User: How does this nanobody sit on its target, a DUF4262 domain-containing protein from Sphingomonadaceae?

Target: MMHSDFENWLCDTVDTVGWAVLSVAPRTDSNDPEEWFSYSIGLTKTFGWPEFICFGLTTETRCHMINDAVEECRRKERAPEAGFRLSEVLNGYDTLLAEGSSIPDSYFGSAEWFARQSNIELPIKRLQLLWPDADGYFPDDNRCAEGVRLEQTPLEKA

Starting nanobody: QVQLVESGGGLVQPGGSLRLSCAASGFTFSDYGFSWVRQAPGEGFEWVSSINVGGTTSDGDSAKGRFTTSRDDAKNTLYLQMSNLQPEDTGVYYCATYKIEGNIYATFSWGQGTQVTVSS

This is the structural model for those sequences.
């Protein structure tokens, strides 16, 4: 059975690299790229890890942050979990892996497809990769700048 | 700046045909792949088809045998030729850019969409 070029690319990439990163933009009334999100596919298959999801910033930055977060966890030989601070992801700032189980499943469409092809149990285990405000506060801290918090709050289903 | 503008939607009877266009500006068209995506009322987004930099197309289940995606790099325009349209094809059709870089598949821009309505 032939698969789409994307599905073939995804499967091949996870097999050869270990994971893929997908950037998706929720359709809204805005073309603002800061409303887009990125997530990993294949970390569970390759490492038994939750997938990472990141919101805000530019598409390029989100994708590099996810890859750098995975590489930092690999080098440190530690399975990622909520509460992990990562120092090698964003210049001048730590980033933080946070619990992501409340993030709607609708964000993970291609990861769910991949999980079904790989006999991985749904729902997708996931962590949110958080970035801080200028003072180093994350969205889970009341001191975090409101704009930075809002950029990282998952949207309701469109 | 980067813009994608879809056109060619409209009202058509079941069994009819439409040709959608996506006019692109603000970037080097030939460096990107493109996808057609649609959204029916109250539904999520459904991938329809894609065309890569080299002109190779991939079709979703809904498009196979009925829709043809093409690109004209000289005119910076993406096309979706739809035939044998059915009420289930009703929705807003969007074009989107994508680029593959290593293990990253990234969508960078979406158009505003064009409405396709298939009704008796």
């Amino acid at each position: 059975m032939m698969h789409s070029d994307f599905e073939n690319w995804l499967c091949d990439t996870v097999d050869t690299v270990g994971w893929a990163v997908l950037s998706v933009a929720p359709r809204t009334d805005s073309n603002d790229p800061e409303e887009w999100f990125s997530y990993s596919i294949g970390l569970t298959k390759t490492f038994g890890w939750p997938e990472f999801i990141c919101f805000g910033l530019t598409t390029e930055t989100r994708c590099h942050m996810i890859n750098d977060a995975v590489e930092e966890c690999r080098r440190k030989e530690r399975a990622p979990e909520a509460g992990f601070r990562l120092s090698e992801v964003l210049n001048g700032y730590d980033t933080l892996l946070a619990e992501g189980s409340s993030i709607p499943d609708s964000y993970f469409g291609s990861a769910e497809w991949f999980a079904r092809q790989s006999n991985i149990e749904l729902p997708i285990k996931r962590l949110q990769l958080l970035w801080p405000d200028a003072d180093g506060y994350f969205p889970d801290d009341n001191r975090c700048a409101e704009g930075v918090r809002l950029e990282q709050t998952p949207l309701e289903k469109a | 700046q980067v813009q994608l503008v879809e056109s060619g939607g409209g009202l058509v009877q079941p069994g009819g045909s439409l040709r959608l266009s996506c006019a692109a500006s603000g970037f080097t068209f030939s460096d990107y792949g493109f996808s057609w995506v649609r959204q029916a009322p109250g539904e999520g987004f459904e991938w329809v088809s894609s065309i890569n930099v080299g002109g190779t197309t991939s079709d979703g289940d809904s498009a196979k045998g009925r829709f043809t995606t093409s690109r004209d790099d000289a005119k910076n325009t993406l096309y979706l030729q739809m035939s044998n349209l059915q009420p289930e094809d009703t929705g807003v059709y969007y074009c989107a850019t994508y680029k593959i870089e290593g293990n990253i598949y990234a969508t960078f821009s979406w158009g505003q969409g064009t409405q396709v309505t298939v009704s008796s």

Model: All structures and binding changes here are computed predictions, not observations. Numbering is sequential along each chain.

CDR3 runs along a target strand, with N103 and Y105 making backbone hydrogen bonds to the target's V21 and S23. Y105 also packs against target F6, W9 and L22, while I100, I104 and F108 meet W9, C63 and T59 respectively. In CDR2, S58 hydrogen-bonds to target D5. Framework residues F45, W47 and W110 reach the target's R27, S4, A25 and W36.

Each variant is compared with the reference, the best design so far.

User: What's the binding verdict on T56I?

Model: No real change is predicted, so the starting design remains the reference. This CDR2 threonine only grazes the target's D5, and isoleucine finds no lasting contact.

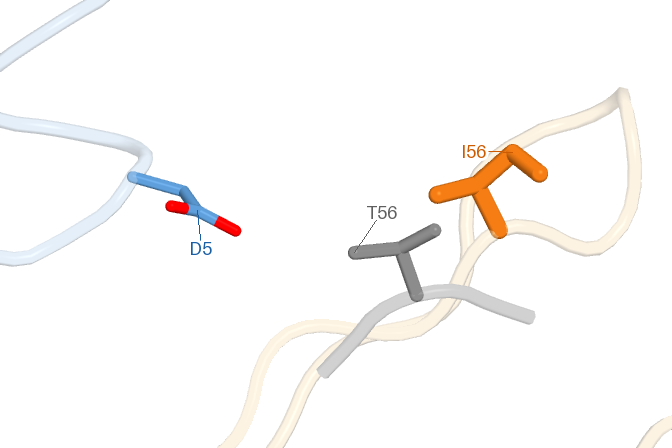
T56I near target D5, with the old side chain gray, the new one orange and target residues blue. These views use one predicted model apiece and draw its polar contacts as dashes; only those that persist from model to model count as bonds in the text.

User: And the verdict on T107E+F108L?

Model: Favorable: predicted binding improves, and this becomes the reference. In CDR3, T107 only brushes the target. E107 pairs backbones with target S23, packs against V24 and A25, and hydrogen-bonds to A25's backbone, plausibly through its long-reaching carboxylate. L108 loosens the contact with target T59, while binder W47 gains one with H3. The substitutions come together, so neither takes sole credit.

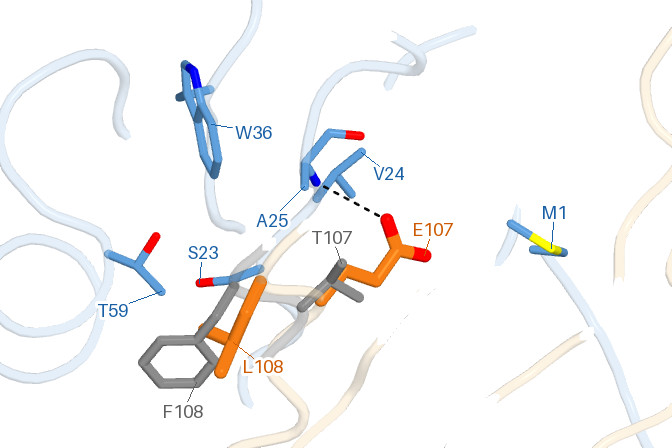
T107E+F108L beside target S23, V24, A25, W36 and T59.

User: What's S58R+N103Q likely to do to binding?

Model: Likely diminish it. R58 loses serine's hydrogen bond to target D5. N103 packs against target V17 and hydrogen-bonds to W19, V21 and N67, whereas Q103 merely skims W9 and T13. Glutamine's extra carbon may misplace the amide, though arginine could also be responsible. The nanobody shifts, gaining contacts through Y98 but losing some through F45, I104 and Y105.

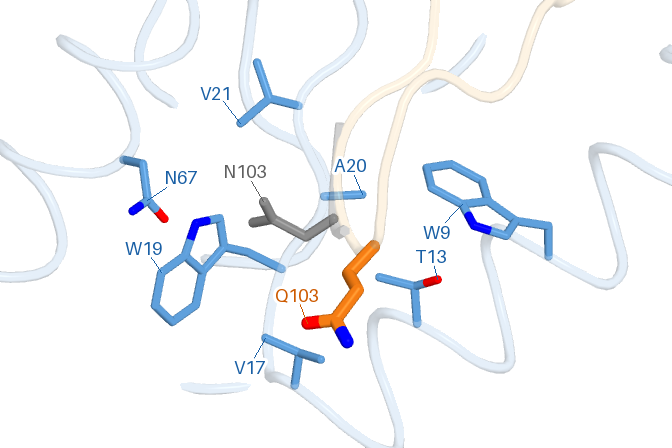
N103Q among target V17, W19, V21 and N67.

User: After Y105S+L108F, does binding go down?

Model: Yes, it is predicted to drop sharply. S105 keeps the backbone bonds and the contact with target W9, but loses F6 and L22, probably being too small to fill that hydrophobic patch. F108 regains target T59, while binder E107 loses its hold on A25.

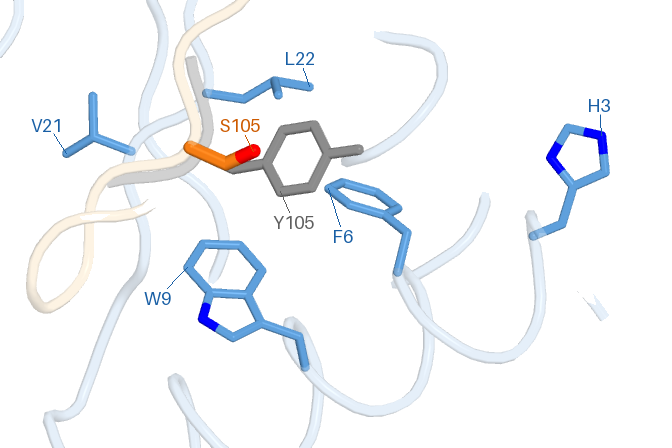
Y105S beside target F6, W9, V21 and L22.

User: Tell me whether S109W affects binding.

Model: It seems to: modelled binding improves, and W109 joins the reference. This CDR3 position trades a faint touch on target A25 for one on W36, and framework Y94 gains packing against target R27. The large ring may help settle this edge, though its own contacts explain little.

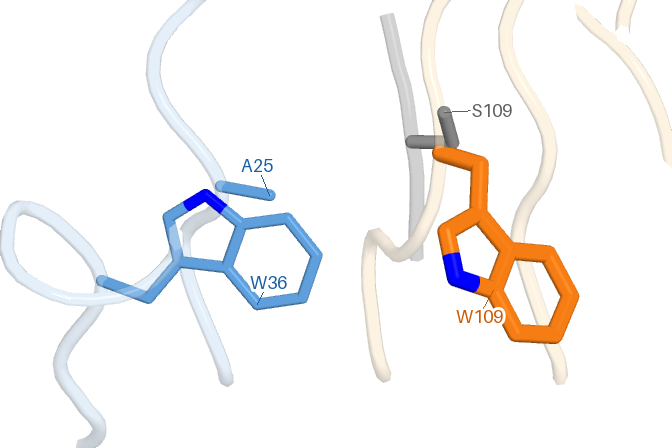
S109W near target A25 and W36.

User: What's the binding verdict on Y105F+E107T?

Model: Unfavorable: much weaker predicted binding. F105 retains the ring packing and backbone bonds, but loses a hydrogen bond that tyrosine makes to target H3 in this reference. T107 keeps the pairing with target S23 but gives up V24 and A25. Either loss could contribute.

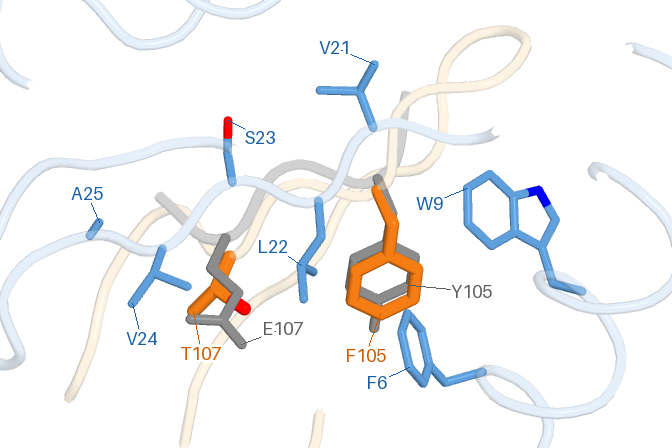
Y105F+E107T with target F6, W9 and the V21 to A25 stretch.

User: What's the verdict on T56S?

Model: Neutral: computed binding is about the same, and the reference stands. Neither residue holds a steady target contact, so the missing methyl probably matters little.

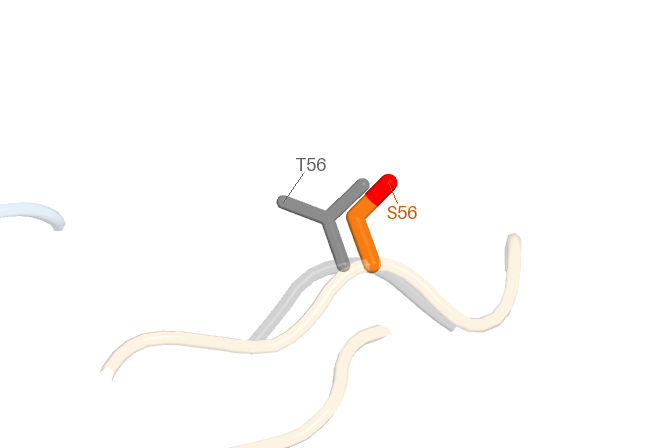
T56S, with no target residue close enough to draw.

User: What's S50H+E107V likely to do?

Model: Likely weaken binding greatly. In CDR2, H50 swaps a glancing contact with target H3 for equally light ones with S4 and F6. V107 keeps the backbone bond to target S23 but loses V24 and A25, and valine has no polar group to replace the carboxylate. The nanobody also shifts, which either substitution might cause.

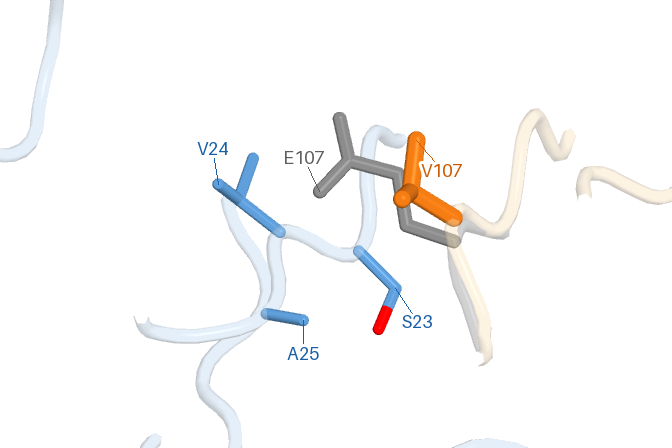
E107V beside target S23, V24 and A25.

User: Does binding go down after Y98W?

Model: No, it is predicted to go up, and W98 is carried into the reference. This CDR3 tyrosine has no steady target contact, and tryptophan only grazes the target's D5, so the contacts don't explain the gain.

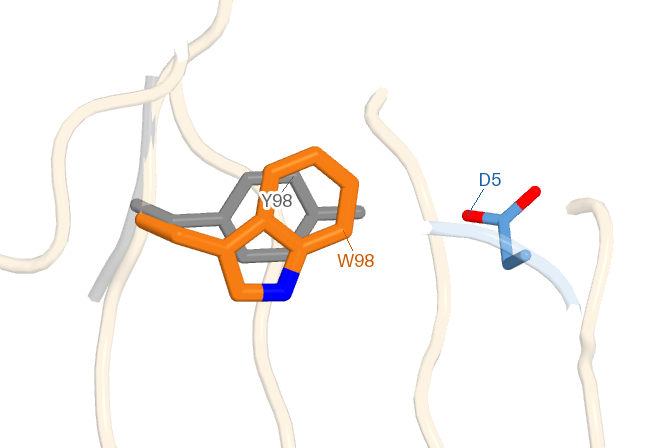
Y98W near target D5.

User: Tell me whether S58I+Y105I affects binding.

Model: It seems to: predicted binding weakens greatly. I58 still packs against target D5, and I105 keeps tyrosine's partners. However, binder E107 loses its packing against target V24, and both E107 and W110 lose hydrogen bonds to A25's backbone. A branched side chain replacing the flat ring may disturb the rest of the loop, though I58's share is unknown.

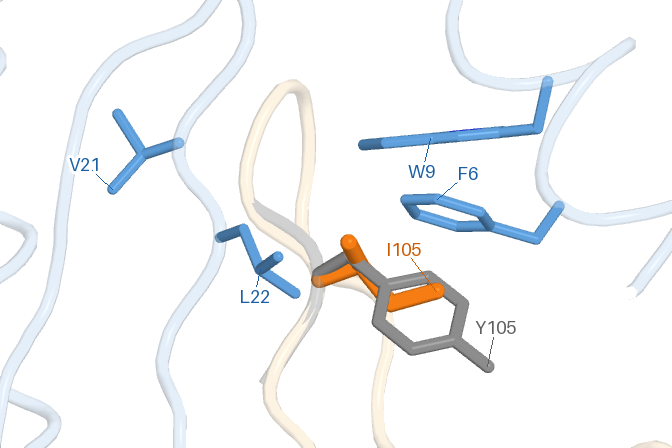
Y105I against target F6, W9, V21 and L22.

User: What's the binding verdict on A106T?

Model: Unfavorable: weaker binding is predicted. In CDR3, alanine lightly touches target S23 and T59, while threonine packs against S23. Binder W47, S50 and S58 gain contacts near the target's N-terminus, but S58 stops packing against D5. Extra bulk beside the strand may nudge the binder into a poorer fit.

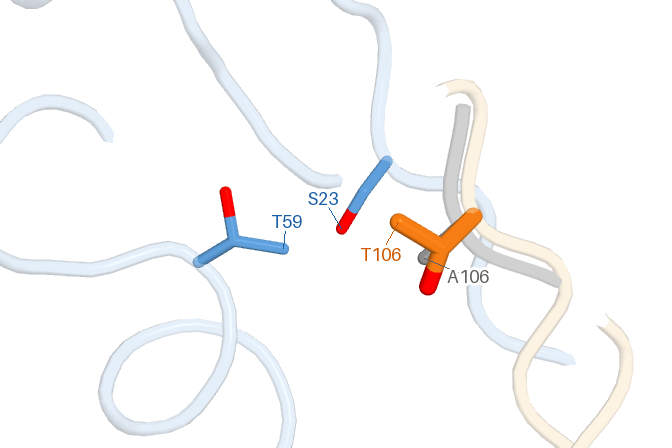
A106T beside target S23 and T59.

User: And the verdict on I100K+N103I?

Model: Unfavorable, with far weaker modelled binding. K100 still packs against target W9, but I103 loses all of asparagine's hydrogen bonds and only skims target W9, T13 and V17. The nanobody shifts: W98 gains contacts while F45, S58 and I104 lose theirs. The missing amide is a plausible cause, though lysine's effect isn't separated.

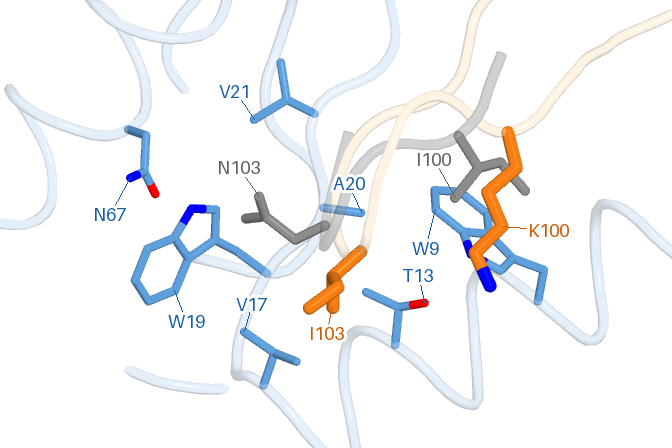
I100K+N103I among target W9, V17, W19, V21 and N67.

User: What's Y105F+E107I likely to do?

Model: Likely diminish binding severely. F105 preserves the packing and backbone bonds of the current Y105. I107 keeps only the pairing with target S23, losing V24 and A25. That points toward the lost glutamate, without clearing the missing tyrosine hydroxyl.

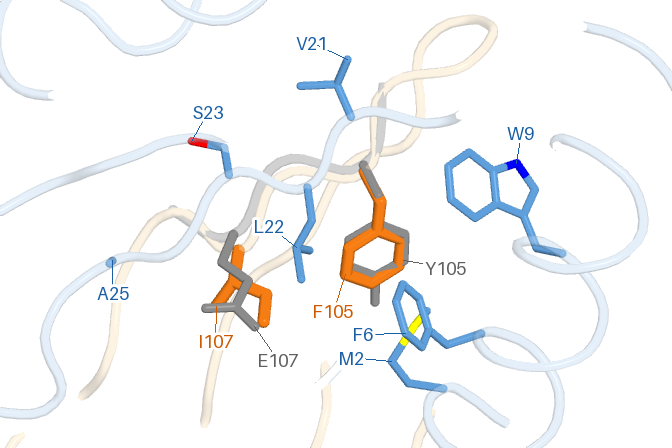
Y105F+E107I with target F6, W9, L22, S23 and A25.

User: After I104F, does binding go down?

Model: Yes, in the prediction it does. Phenylalanine keeps isoleucine's packing against target C63 and adds V21, so no lost contact accounts for it. The ring may fit awkwardly between the target's helix and strand.

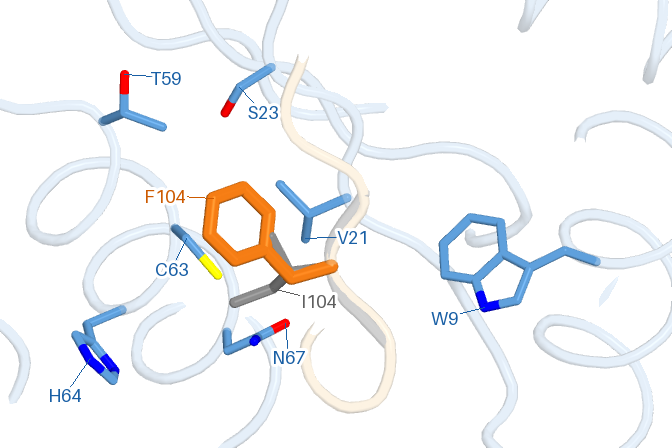
I104F near target V21, C63, H64 and N67.

User: Tell me whether S35T+L108G affects binding.

Model: It doesn't appear to in the prediction, and the reference stays. Position 35, in CDR1, has no steady target contact either way. L108 only brushes target A25, N31, W36 and T59, and glycine still brushes A25 and W36, suggesting that leucine's side chain contributes little.

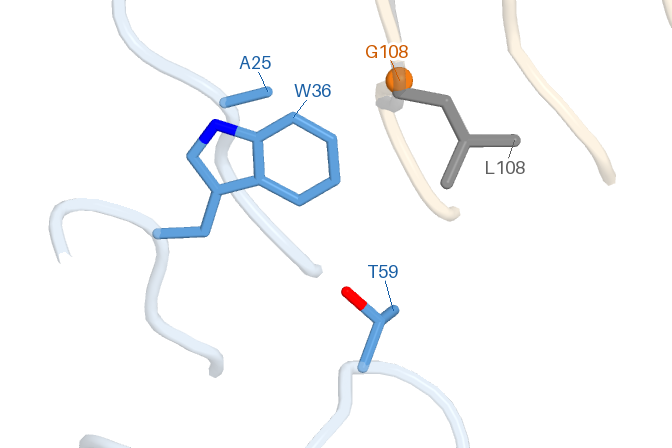
L108G near target A25, W36 and T59.

User: What's the binding verdict on I100F?

Model: Unfavorable: computed binding is weaker. Both side chains pack against target W9, so the ring brings no new partner. Binder W47 gains target M2 while S58 loses D5, hinting that the larger residue alters the seating.

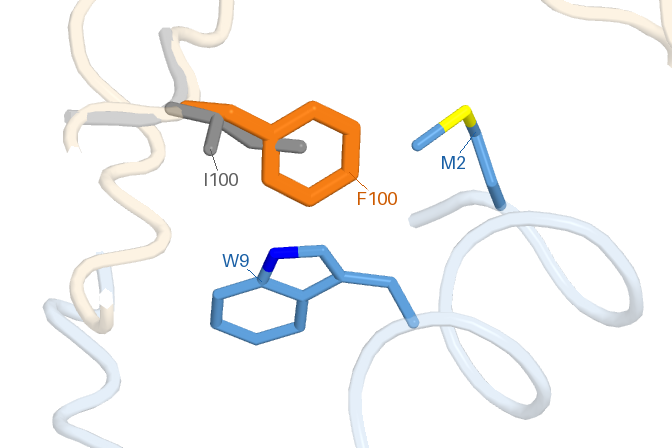
I100F with target M2 and W9.

User: What's the verdict on I100D+L108V?

Model: Unfavorable, with a large predicted loss. D100 scarcely reaches target W9, and a short, charged side chain is a poor match for that ring. The nanobody adopts a different pose, with V108 packing against target F6 and L22, formerly Y105's partners, and pairing backbones with S23 and A25. Either substitution could drive the rearrangement.

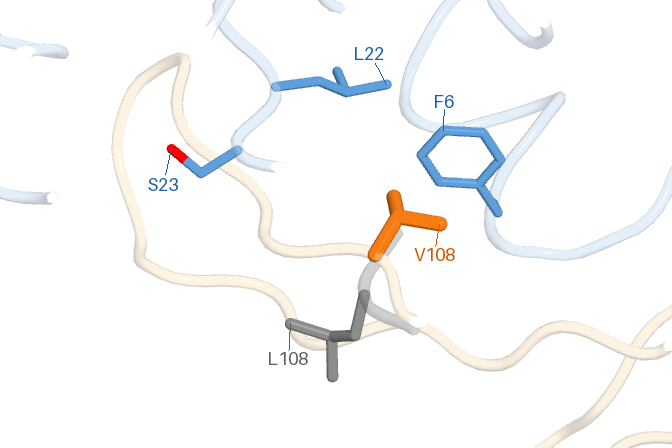
L108V near target F6, L22 and S23, with the old binder laid onto the new pose.

User: What's E107I+L108W likely to do?

Model: Likely reduce binding greatly. I107 packs against target W36 but loses S23, V24 and A25, while W108 only grazes T59. The nanobody shifts, gaining contacts through W47 and N52 but losing some through F45, S58 and W110. Removing the carboxylate and adding a bulky neighbor may both unsettle the strand pairing.

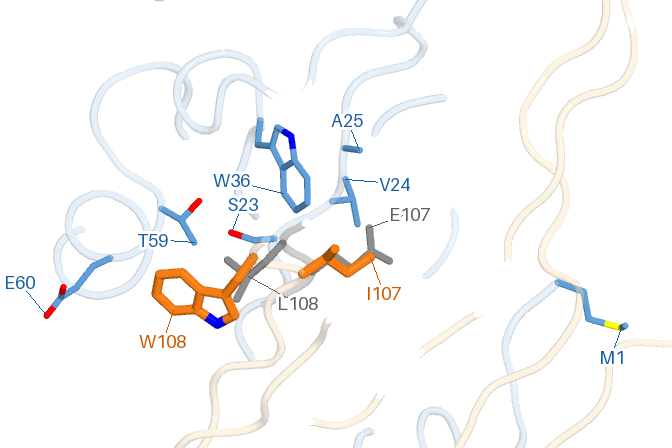
E107I+L108W among target S23, V24, A25, W36 and T59.

User: Which design comes out best?

Model: The one carrying Y98W+T107E+F108L+S109W. It has a confidently modelled interface and is predicted to bind far better than the start.

Final nanobody: QVQLVESGGGLVQPGGSLRLSCAASGFTFSDYGFSWVRQAPGEGFEWVSSINVGGTTSDGDSAKGRFTTSRDDAKNTLYLQMSNLQPEDTGVYYCATWKIEGNIYAELWWGQGTQVTVSS

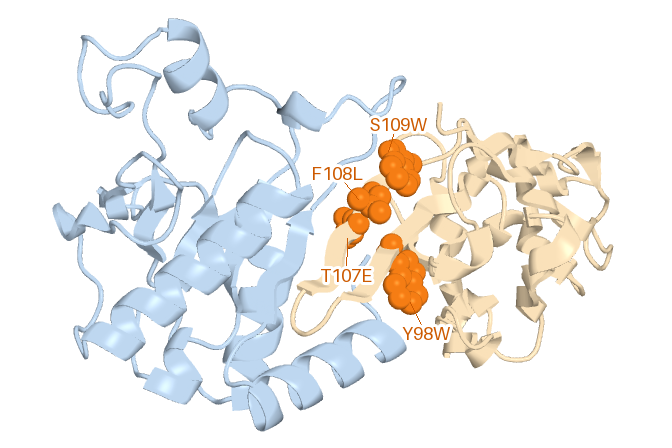
The final complex, target pale blue and binder pale orange, with side chains that differ from the start as orange spheres.

User: What does this target want from a binder?

Model: The predictions favor a CDR3 that pairs backbones with the target strand at V21 and S23. Along it, they favor the binder's N103 for hydrogen bonds to target W19, V21 and N67, Y105 for the hydrophobic patch of F6, W9 and L22, and E107 for reaching A25's backbone. Every variant replacing one of these three fares worse, although each carries a second substitution.

Single substitutions favor isoleucine over phenylalanine at 100 and 104, against target W9 and C63, and alanine over threonine at 106. Tryptophan is favored at 98 and 109 for less clear reasons, though W109 packs against target N31 in the final model. Around the edge, binder F45, Y94 and W110 meet target R27, and S58 meets D5. Position 56 looks tolerant, and 108 appears to need little side chain.

The predictions argue against extra bulk at 100, 104 and 106, removing the ring at 105, and trading the polar groups at 103 and 107 for hydrophobic ones.